The target was a methyltransferase FkbM domain-containing protein from a marine sediment metagenome.

Target sequence: MKRIFLDIGANTGQTIDFALRKEFQIDLIYGFEPSPICLSQLNKKYHKNPKVVILPFGLWTETCEIDLHNEGSQGGTILEDYKTTCNPTIRVTKCQFVCASDWFRNNIIEKCELFLKMNCEGSECDIVNNLLDSGEYDKVTCAFIDYDVRKSNSVAHKEKQLKERLKQLNINNLKVYMGSSRHLIMVSKLRVK

Starting minibinder: MDKEELEFAFEMLIKMLKEMKENGTVPGFSKEGLKNMLDELIEESKGANKDAIKEARELLKQI

Computed backbone of the complex, before any changes:
């Protein structure tokens, strides 16, 4: 049976490198990354690896495009120039997102063992709910949500609601952890039986 | 973790430690990450995998 790993929010490829361990016998890895900076690094890193497919979009609850202003401390400069009527250079980066359930429906069509890891700064619960609503979550062998140490109240609320929904549906294959990433949980669940 | 999972995890950790020693790197892992993985395995096994723990500790000193 084919073993597929989805890295949703691939960033710099650390999770992909982990999933490429021969012991896991992963046949195919999809890395989803909307950031052009991370995409450049991912493509350079994996362009020769036939097991890795880097996708230049994130997953979300709908297919859309979001313009992001990549102007860190220059945001204050933009406000200053606006007041003085100077015409500042604004760098706008278009980030593409694809509806998760549509992507699953169109791309996960054969029987497989499907593993997914999500680290998307608060969209994880929404993605899982989208997959549950559509029935596409039935394809998932095991899922992992990796939260940063800082949670907003809105993320905590969504997590509580999702946990209650999973309990009602008798779904127990979603593993949620916080803090420093511990590969041990993933080692346990990616083990070939 | 059951016995088979612990054995698999220790075996994988030891392979990674040997790779770090020989190549200076393991893709996706730092030396600190490998040490943390050993610490978690020791706790999960309650120290029961003594030969694997001993081998892993010795390899950590060499990297």
């Amino acid at each position: 049976m084919k073993r597929i790993f989805l890295d949703i929010g691939a960033n710099t490829g650390q999770t992909i490198d982990f999933a490429l361990r021969k012991e896991f016998q992963i046949d195919l890895i999809y890395g989803f990354e909307p950031s052009p900076i991370c995409l450049s690094q991912l493509n350079k890193k994996y362009h020769k690896n036939p097991k890795v497919v880097i996708l230049p979009f994130g997953l979300w609850t709908e297919t859309c495009e979001i313009d992001l202003h990549n102007e860190g401390s220059q945001g204050g400069t933009i406000l200053e120039d606006y007041k003085t009527t100077c015409n500042p250079t604004i760098r706008v980066t278009k980030c593409q997102f694809v509806c998760a359930s549509d992507w699953f429906r169109n791309n996960i069509i054969e029987k497989c063992e499907l593993f997914l890891k999500m680290n998307c700064e608060g969209s994880e619960c929404d993605i899982v709910n989208n997959l549950l609503d559509s029935g596409e979550y039935d394809k998932v062998t095991c899922a992992f949500i990796d939260y940063d140490v800082r949670k907003s109240n809105s993320v905590a609320h969504k997590e509580k609601q999702l946990k209650e929904r999973l309990k009602q549906l008798n779904i127990n294959n979603l593993k949620v952890y916080m803090g420093s990433s511990r590969h041990l949980i993933m080692v346990s669940k990616l083990r070939v039986k | 973790m059951d016995k088979e999972e612990l054995e698999f995890a220790f075996e994988m950790l030891i392979k990674m430690l040997k790779e770090m020693k020989e190549n200076g790197t393991v893709p996706g892992f730092s030396k600190e990450g490998l040490k943390n993985m050993l610490d978690e395995l020791i706790e999960e096994s309650k120290g029961a995998n003594k030969d694997a723990i001993k081998e892993a500790r010795e390899l950590l000193k060499q990297i």

Every structure and binding outcome here was computed, and nothing was measured.

The first design carried E44→Q, in the binder's second helix, and its predicted association with the target was favored over that of the starting design. Glutamate and glutamine both only grazed the target's L184, so the contacts did not explain the benefit of removing this charge. The design became the parent, the best so far and the base for further substitutions.

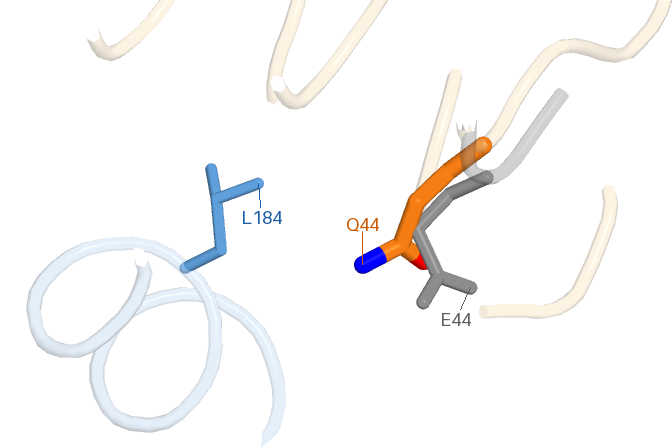
E44→Q beside the target's L184, with the old side chain gray, the new one orange and target residues blue. Only one of the repeated predictions is pictured each time, with dashes for its possible hydrogen bonds; only those that persist from model to model count as bonds in the text.

With E19→K introduced in the first helix, predicted affinity fell sharply, and the binder could not be placed reliably. E19 had formed a salt bridge with the target's R21. Lysine would set one positive charge against another, which probably accounted for the loss.

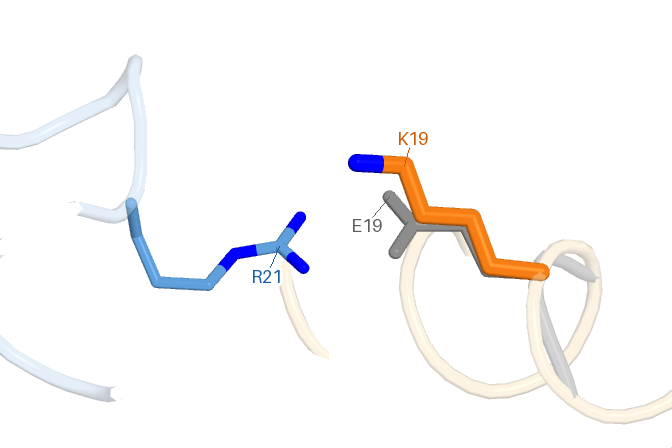
E19→K overlaid on the parent's pose, with the target's R21.

Relative to the parent, E5→D/M12→E/G28→R/E40→D was predicted to bind far worse, with no trustworthy pose. E5 had hydrogen-bonded to the target's S188, G28 had skimmed its Q14 and D17, and E40 had rested against its S180, S181 and L184. M12 had nestled among the target's F18, R21, E23 and F24, an awkward place for a negative charge, though no substitution could be blamed individually.

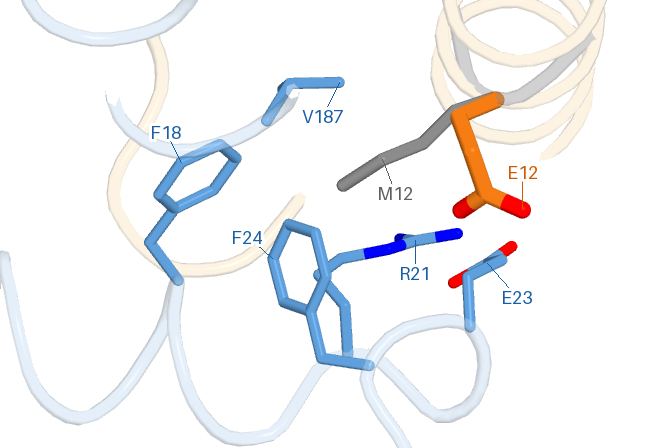
M12→E overlaid on the parent's pose, with the target's F18, R21, E23, F24 and V187.

Carrying E5→R alone, the binder was probably much weaker than the parent, and its placement became uncertain. Arginine cannot accept a hydrogen bond from the target's S188 as glutamate can, and its charge may have been unwelcome near the target's K189 and R191.

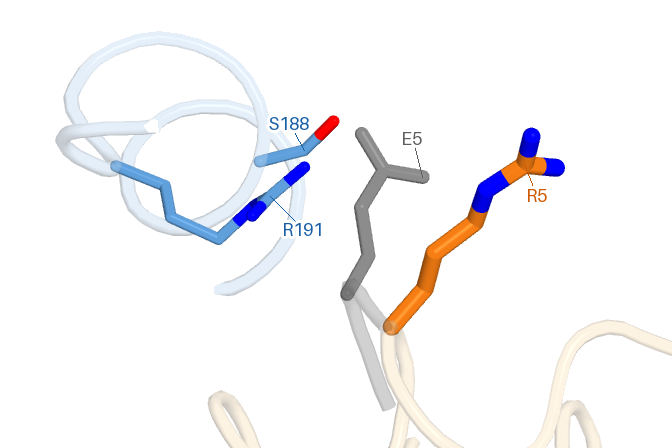
E5→R overlaid on the parent's pose, with the target's S188 and R191.

For the binder carrying A9→M, in the first helix, association was strongly disfavored in the prediction. Alanine had just reached the target's V187, whereas methionine lay against L184, V187 and S188. New contacts appeared elsewhere, but the binder's F8 lost the target's F24 and V187, and its E5 no longer leaned on S188. The larger side chain may have wedged its neighbors away.

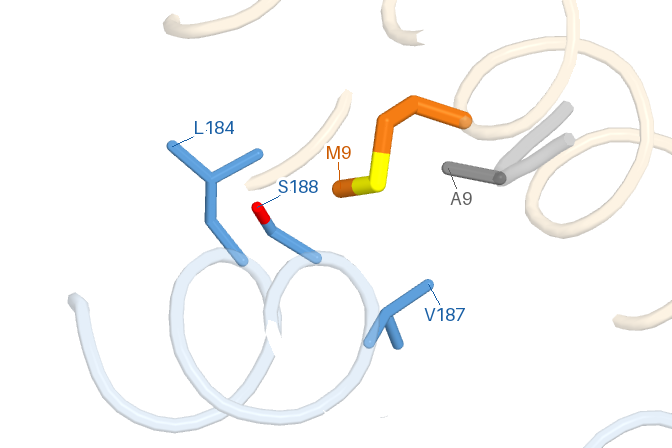
A9→M with the target's L184, V187 and S188.

With E4→N/E5→T/E19→Q/M37→I introduced, computed affinity dropped steeply and no dependable pose emerged. E4 had only brushed the target's R191, but E5 had bonded to its S188, E19 had paired with its R21, and M37 had covered part of its L184. Stripping negative charges from the first helix was a plausible cause, although it could not be separated from the change at M37.

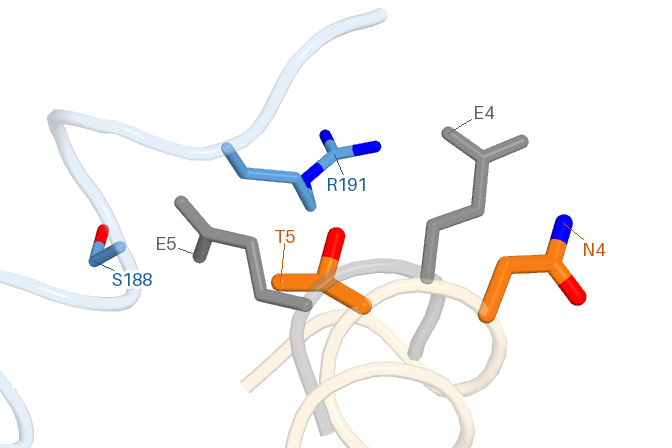
E5→T and E4→N overlaid on the parent's pose, with the target's S188 and R191.

F8→Y, in the first helix, was predicted to bind worse than the parent. Phenylalanine had touched the target's E23, F24, V187 and R191, and tyrosine kept only V187 and R191. The binder's M12 and M37 lost hydrophobic contacts, and its E19 came close to the like charge of the target's E23. Making room for the hydroxyl may have shifted the binder unfavorably.

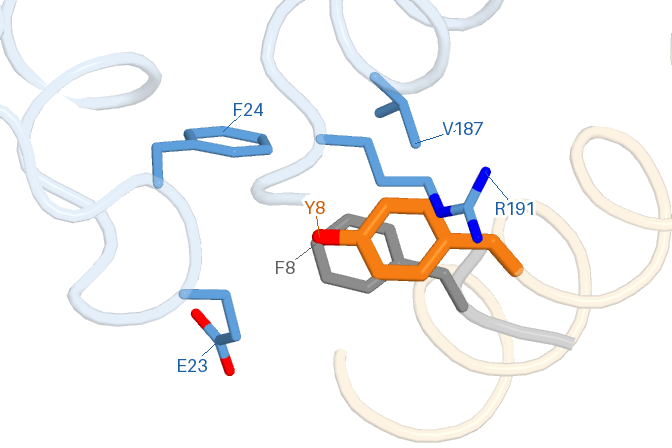
F8→Y with the target's E23, F24, V187 and R191.

Carrying V26→A, in the loop after the first helix, the design was probably a weaker binder than the parent. Valine's light touch on the target's R21 disappeared, as did the contacts of the binder's P27 with the target's D17 and its M12 with F18. Valine may therefore have mattered mainly as a support for the loop.

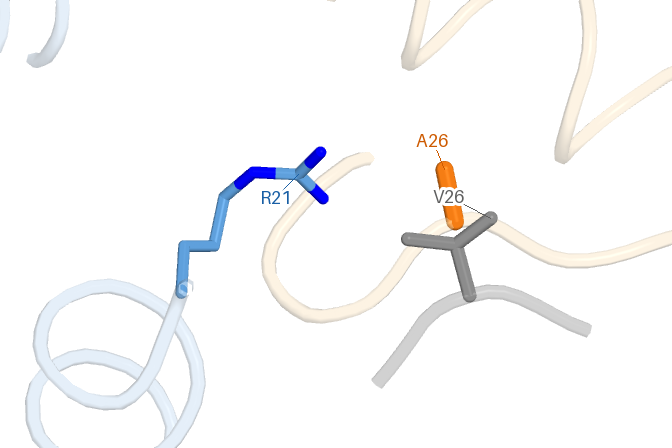
V26→A with the target's R21.

For the binder carrying F8→I, modelled association was favored over the parent's. Isoleucine sat against the target's V187, S188 and R191, giving up E23 and F24 just as tyrosine had. The binder's E5 lost its bond to S188 and its E40 left L184, but its M1, M12 and M16 gained contacts with the target's I185, L184 and F18, respectively. A smaller aliphatic side chain apparently let the helix settle more snugly. This design became the parent.

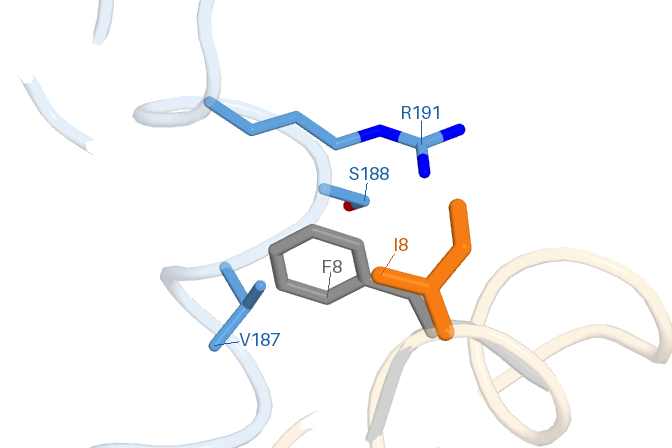
F8→I with the target's V187, S188 and R191, the earlier binder overlaid on the new pose.

With G28→Y introduced in the loop, predicted affinity plunged, leaving no credible pose. By then the glycine's backbone was hydrogen-bonding to the target's Q14 and D17. Such a close approach probably left little room for a ring, and the loop may also have needed backbone angles that glycine adopts most easily.

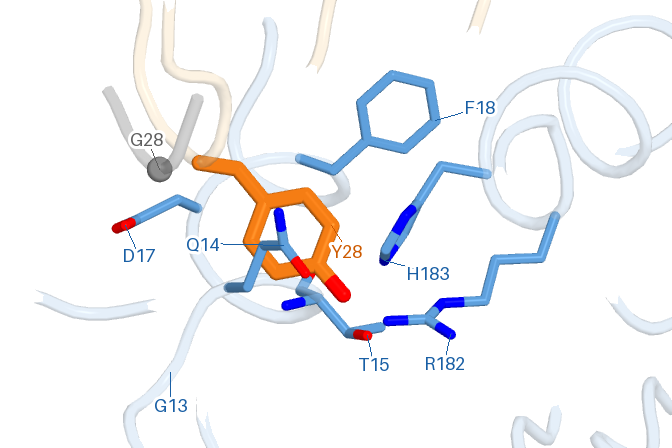
G28→Y overlaid on the parent's pose, with target residues including Q14, D17, F18 and H183.

Relative to the parent, I8→L/G33→D/N36→D/E40→D was expected to bind better. Leucine kept the target's S188 and R191 but let go of V187. In the second helix, D33 made a new, faint contact with the target's Q14, and D36 grazed its S180 as asparagine had. The shorter D40 no longer reached the target's G179, yet retained the hydrogen bonds to the backbone of S180 and S181 and to the S181 side chain. The binder's L41 also gained contact with S181. The credit could not be divided, and all four substitutions passed into the new parent.

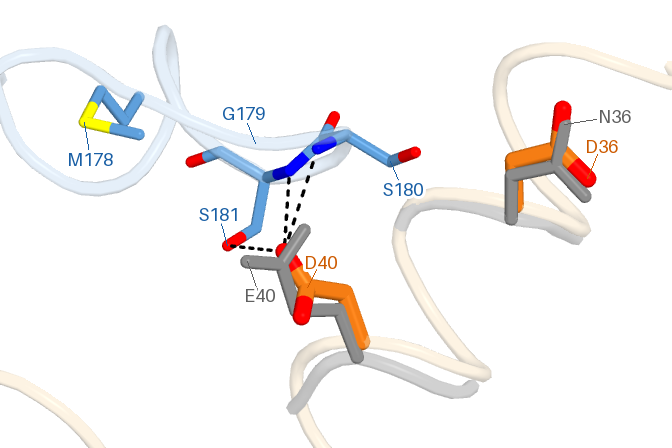
E40→D and N36→D with the target's M178, G179, S180 and S181.

Carrying L13→H/M16→K/L41→M/Q44→E, the binder was probably far weaker, and its position on the target was unresolved. L13 had been marginal to the target's L184, but M16 had lain against its F18, L41 against its S181 and L184, and Q44 had come to hydrogen-bond with its S181. Putting a charge beside F18 and undoing the earlier gain at position 44 were both reasonable suspects, though neither was isolated here.

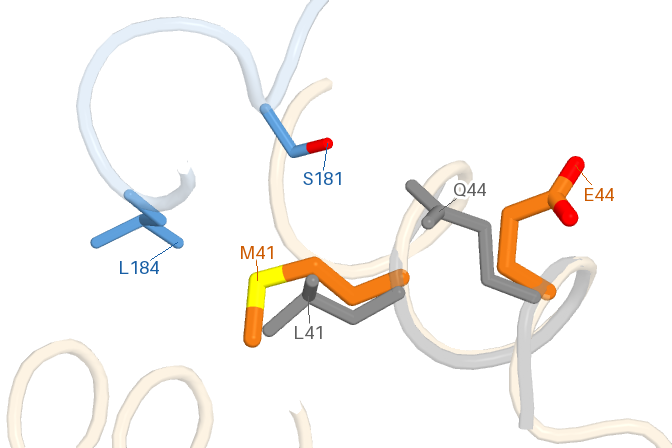
Q44→E and L41→M overlaid on the parent's pose, with the target's S181 and L184.

For the binder carrying F29→Y/D40→E/I42→A/Q62→E, predicted association was less favorable than for the parent. In the loop, Y29 kept phenylalanine's contacts with the target's Q14, F18 and H183 and added a hydrogen bond to H183, while the neighboring G28 lost its bond to the target's D17. E40 preserved the bonds to the target's S180 and S181 and reached G179 again. Positions 42 and 62 stayed off the interface, although trimming I42 could have loosened the binder's own fold. The cause remained open.

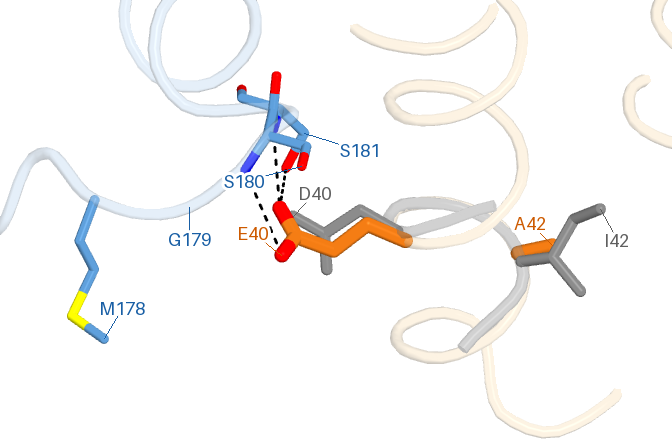
D40→E and I42→A with the target's M178, G179, S180 and S181.

With D40→N introduced, modelled affinity fell a long way and the pose became unreliable. Asparagine is nearly the same shape as aspartate, but it is neutral and trades an acceptor oxygen for a donor group. Since both aspartate and glutamate had bonded to the target's S180 and S181, that loop seemed to need a carboxylate to receive hydrogen bonds from its backbone and serine hydroxyl.

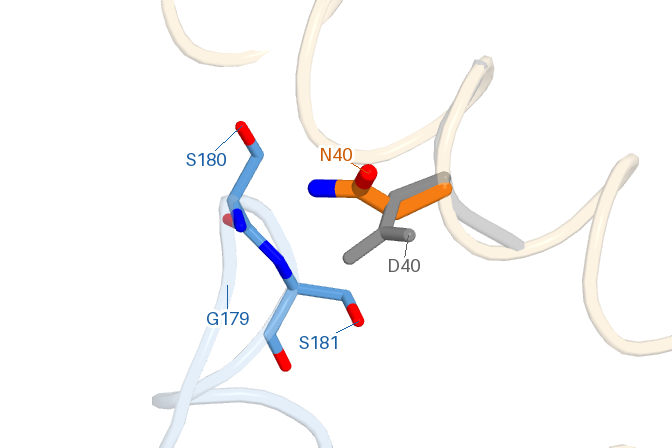
D40→N overlaid on the parent's pose, with the target's G179, S180 and S181.

L13→E, in the first helix, was predicted to bind about as well as the parent. Either residue only skirted the target's L184, which probably explained why a charge was tolerated. The binder's D33 gained a hydrogen bond to the target's Q14, while its M12 and D40 lost some packing against E23 and S180, respectively. The substitution was not kept.

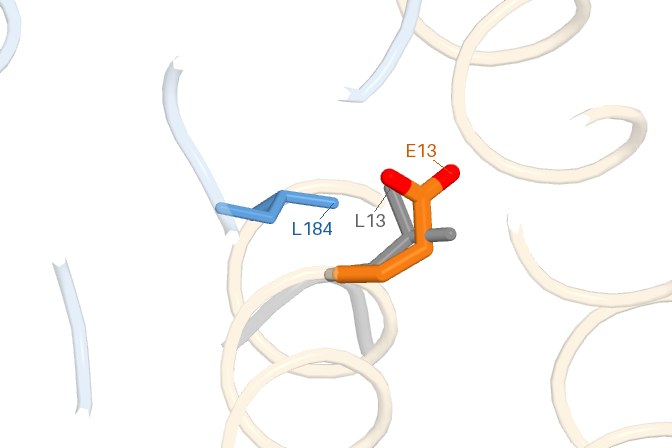
L13→E with the target's L184.

Carrying M12→I, the design was probably no different a binder from the parent. Isoleucine lost methionine's reach to the target's R21 and F24 but held on to F18, E23, L184 and V187, suggesting that another hydrophobic side chain could fill the essential part of this pocket. The parent kept its methionine.

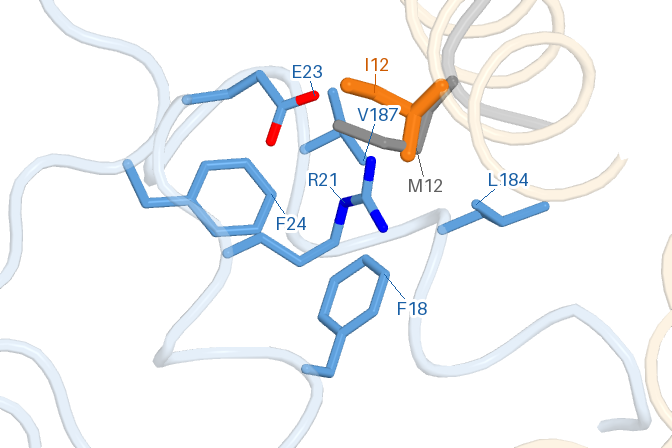
M12→I with the target's F18, R21, E23, F24, L184 and V187.

For the binder carrying E5→N, computed association was heavily disfavored, and no convincing pose was found. In this parent E5 only brushed the target's S188 and K189, so direct contacts did not explain so large a loss. Together with the earlier arginine result, it hinted at a longer-range attraction between the glutamate and the target's K189 and R191.

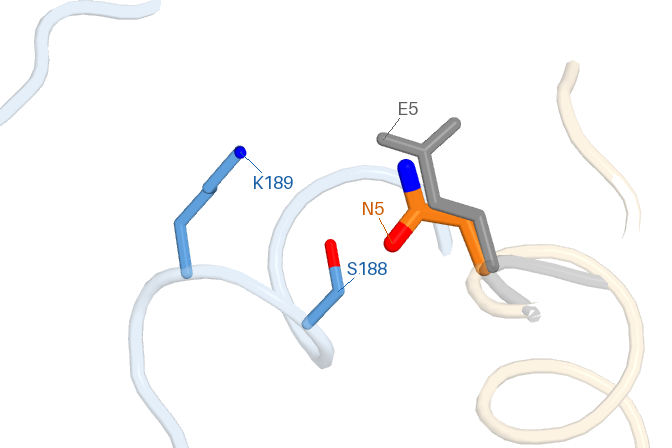
E5→N overlaid on the parent's pose, with the target's S188 and K189.

The best design overall was the one produced by I8→L/G33→D/N36→D/E40→D, which differed from the start by F8→L/G33→D/N36→D/E40→D/E44→Q. It was predicted to bind far better than the starting design, with a confidently modelled interface.

Final sequence: MDKEELELAFEMLIKMLKEMKENGTVPGFSKEDLKDMLDDLIEQSKGANKDAIKEARELLKQI

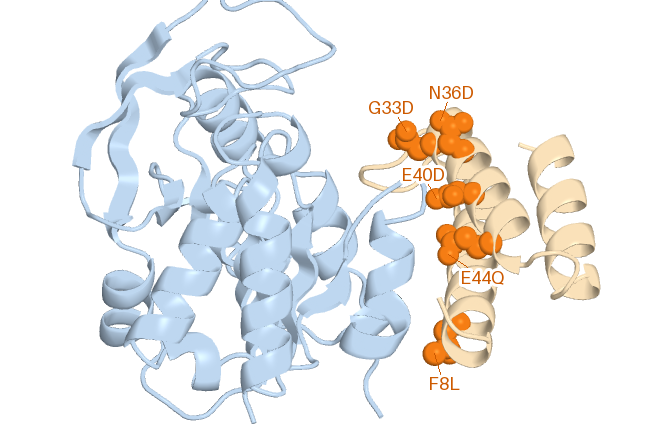
The final complex, with the target pale blue, the binder pale orange and the side chains that differ from the start as orange spheres.

The predictions favored a binder with a hydrophobic center over the target's F18, L184 and V187. Methionine or isoleucine served at binder position 12, surrounded by M16, F29, M37 and L41. Position 8 did best with an aliphatic side chain against the target's S188 and R191, and position 9 with a small one. In the binder's loop, the models preferred valine at 26 and glycine at 28, whose backbone met the target's Q14 and D17.

Around that center, the predictions favored a carboxylate at binder position 40 for the target's S180 and S181, a neutral glutamine at 44, glutamate at 19 opposite the target's R21, and glutamate at 5 near its S188 and K189. Aspartates at 33 and 36 helped, if at all, only as far as a combined design could show, and position 13 tolerated a charge. The changes to avoid were added bulk at 8, 9 or 28, trimming V26, reversing the charge at 5 or 19, and neutralizing it at 5 or 40.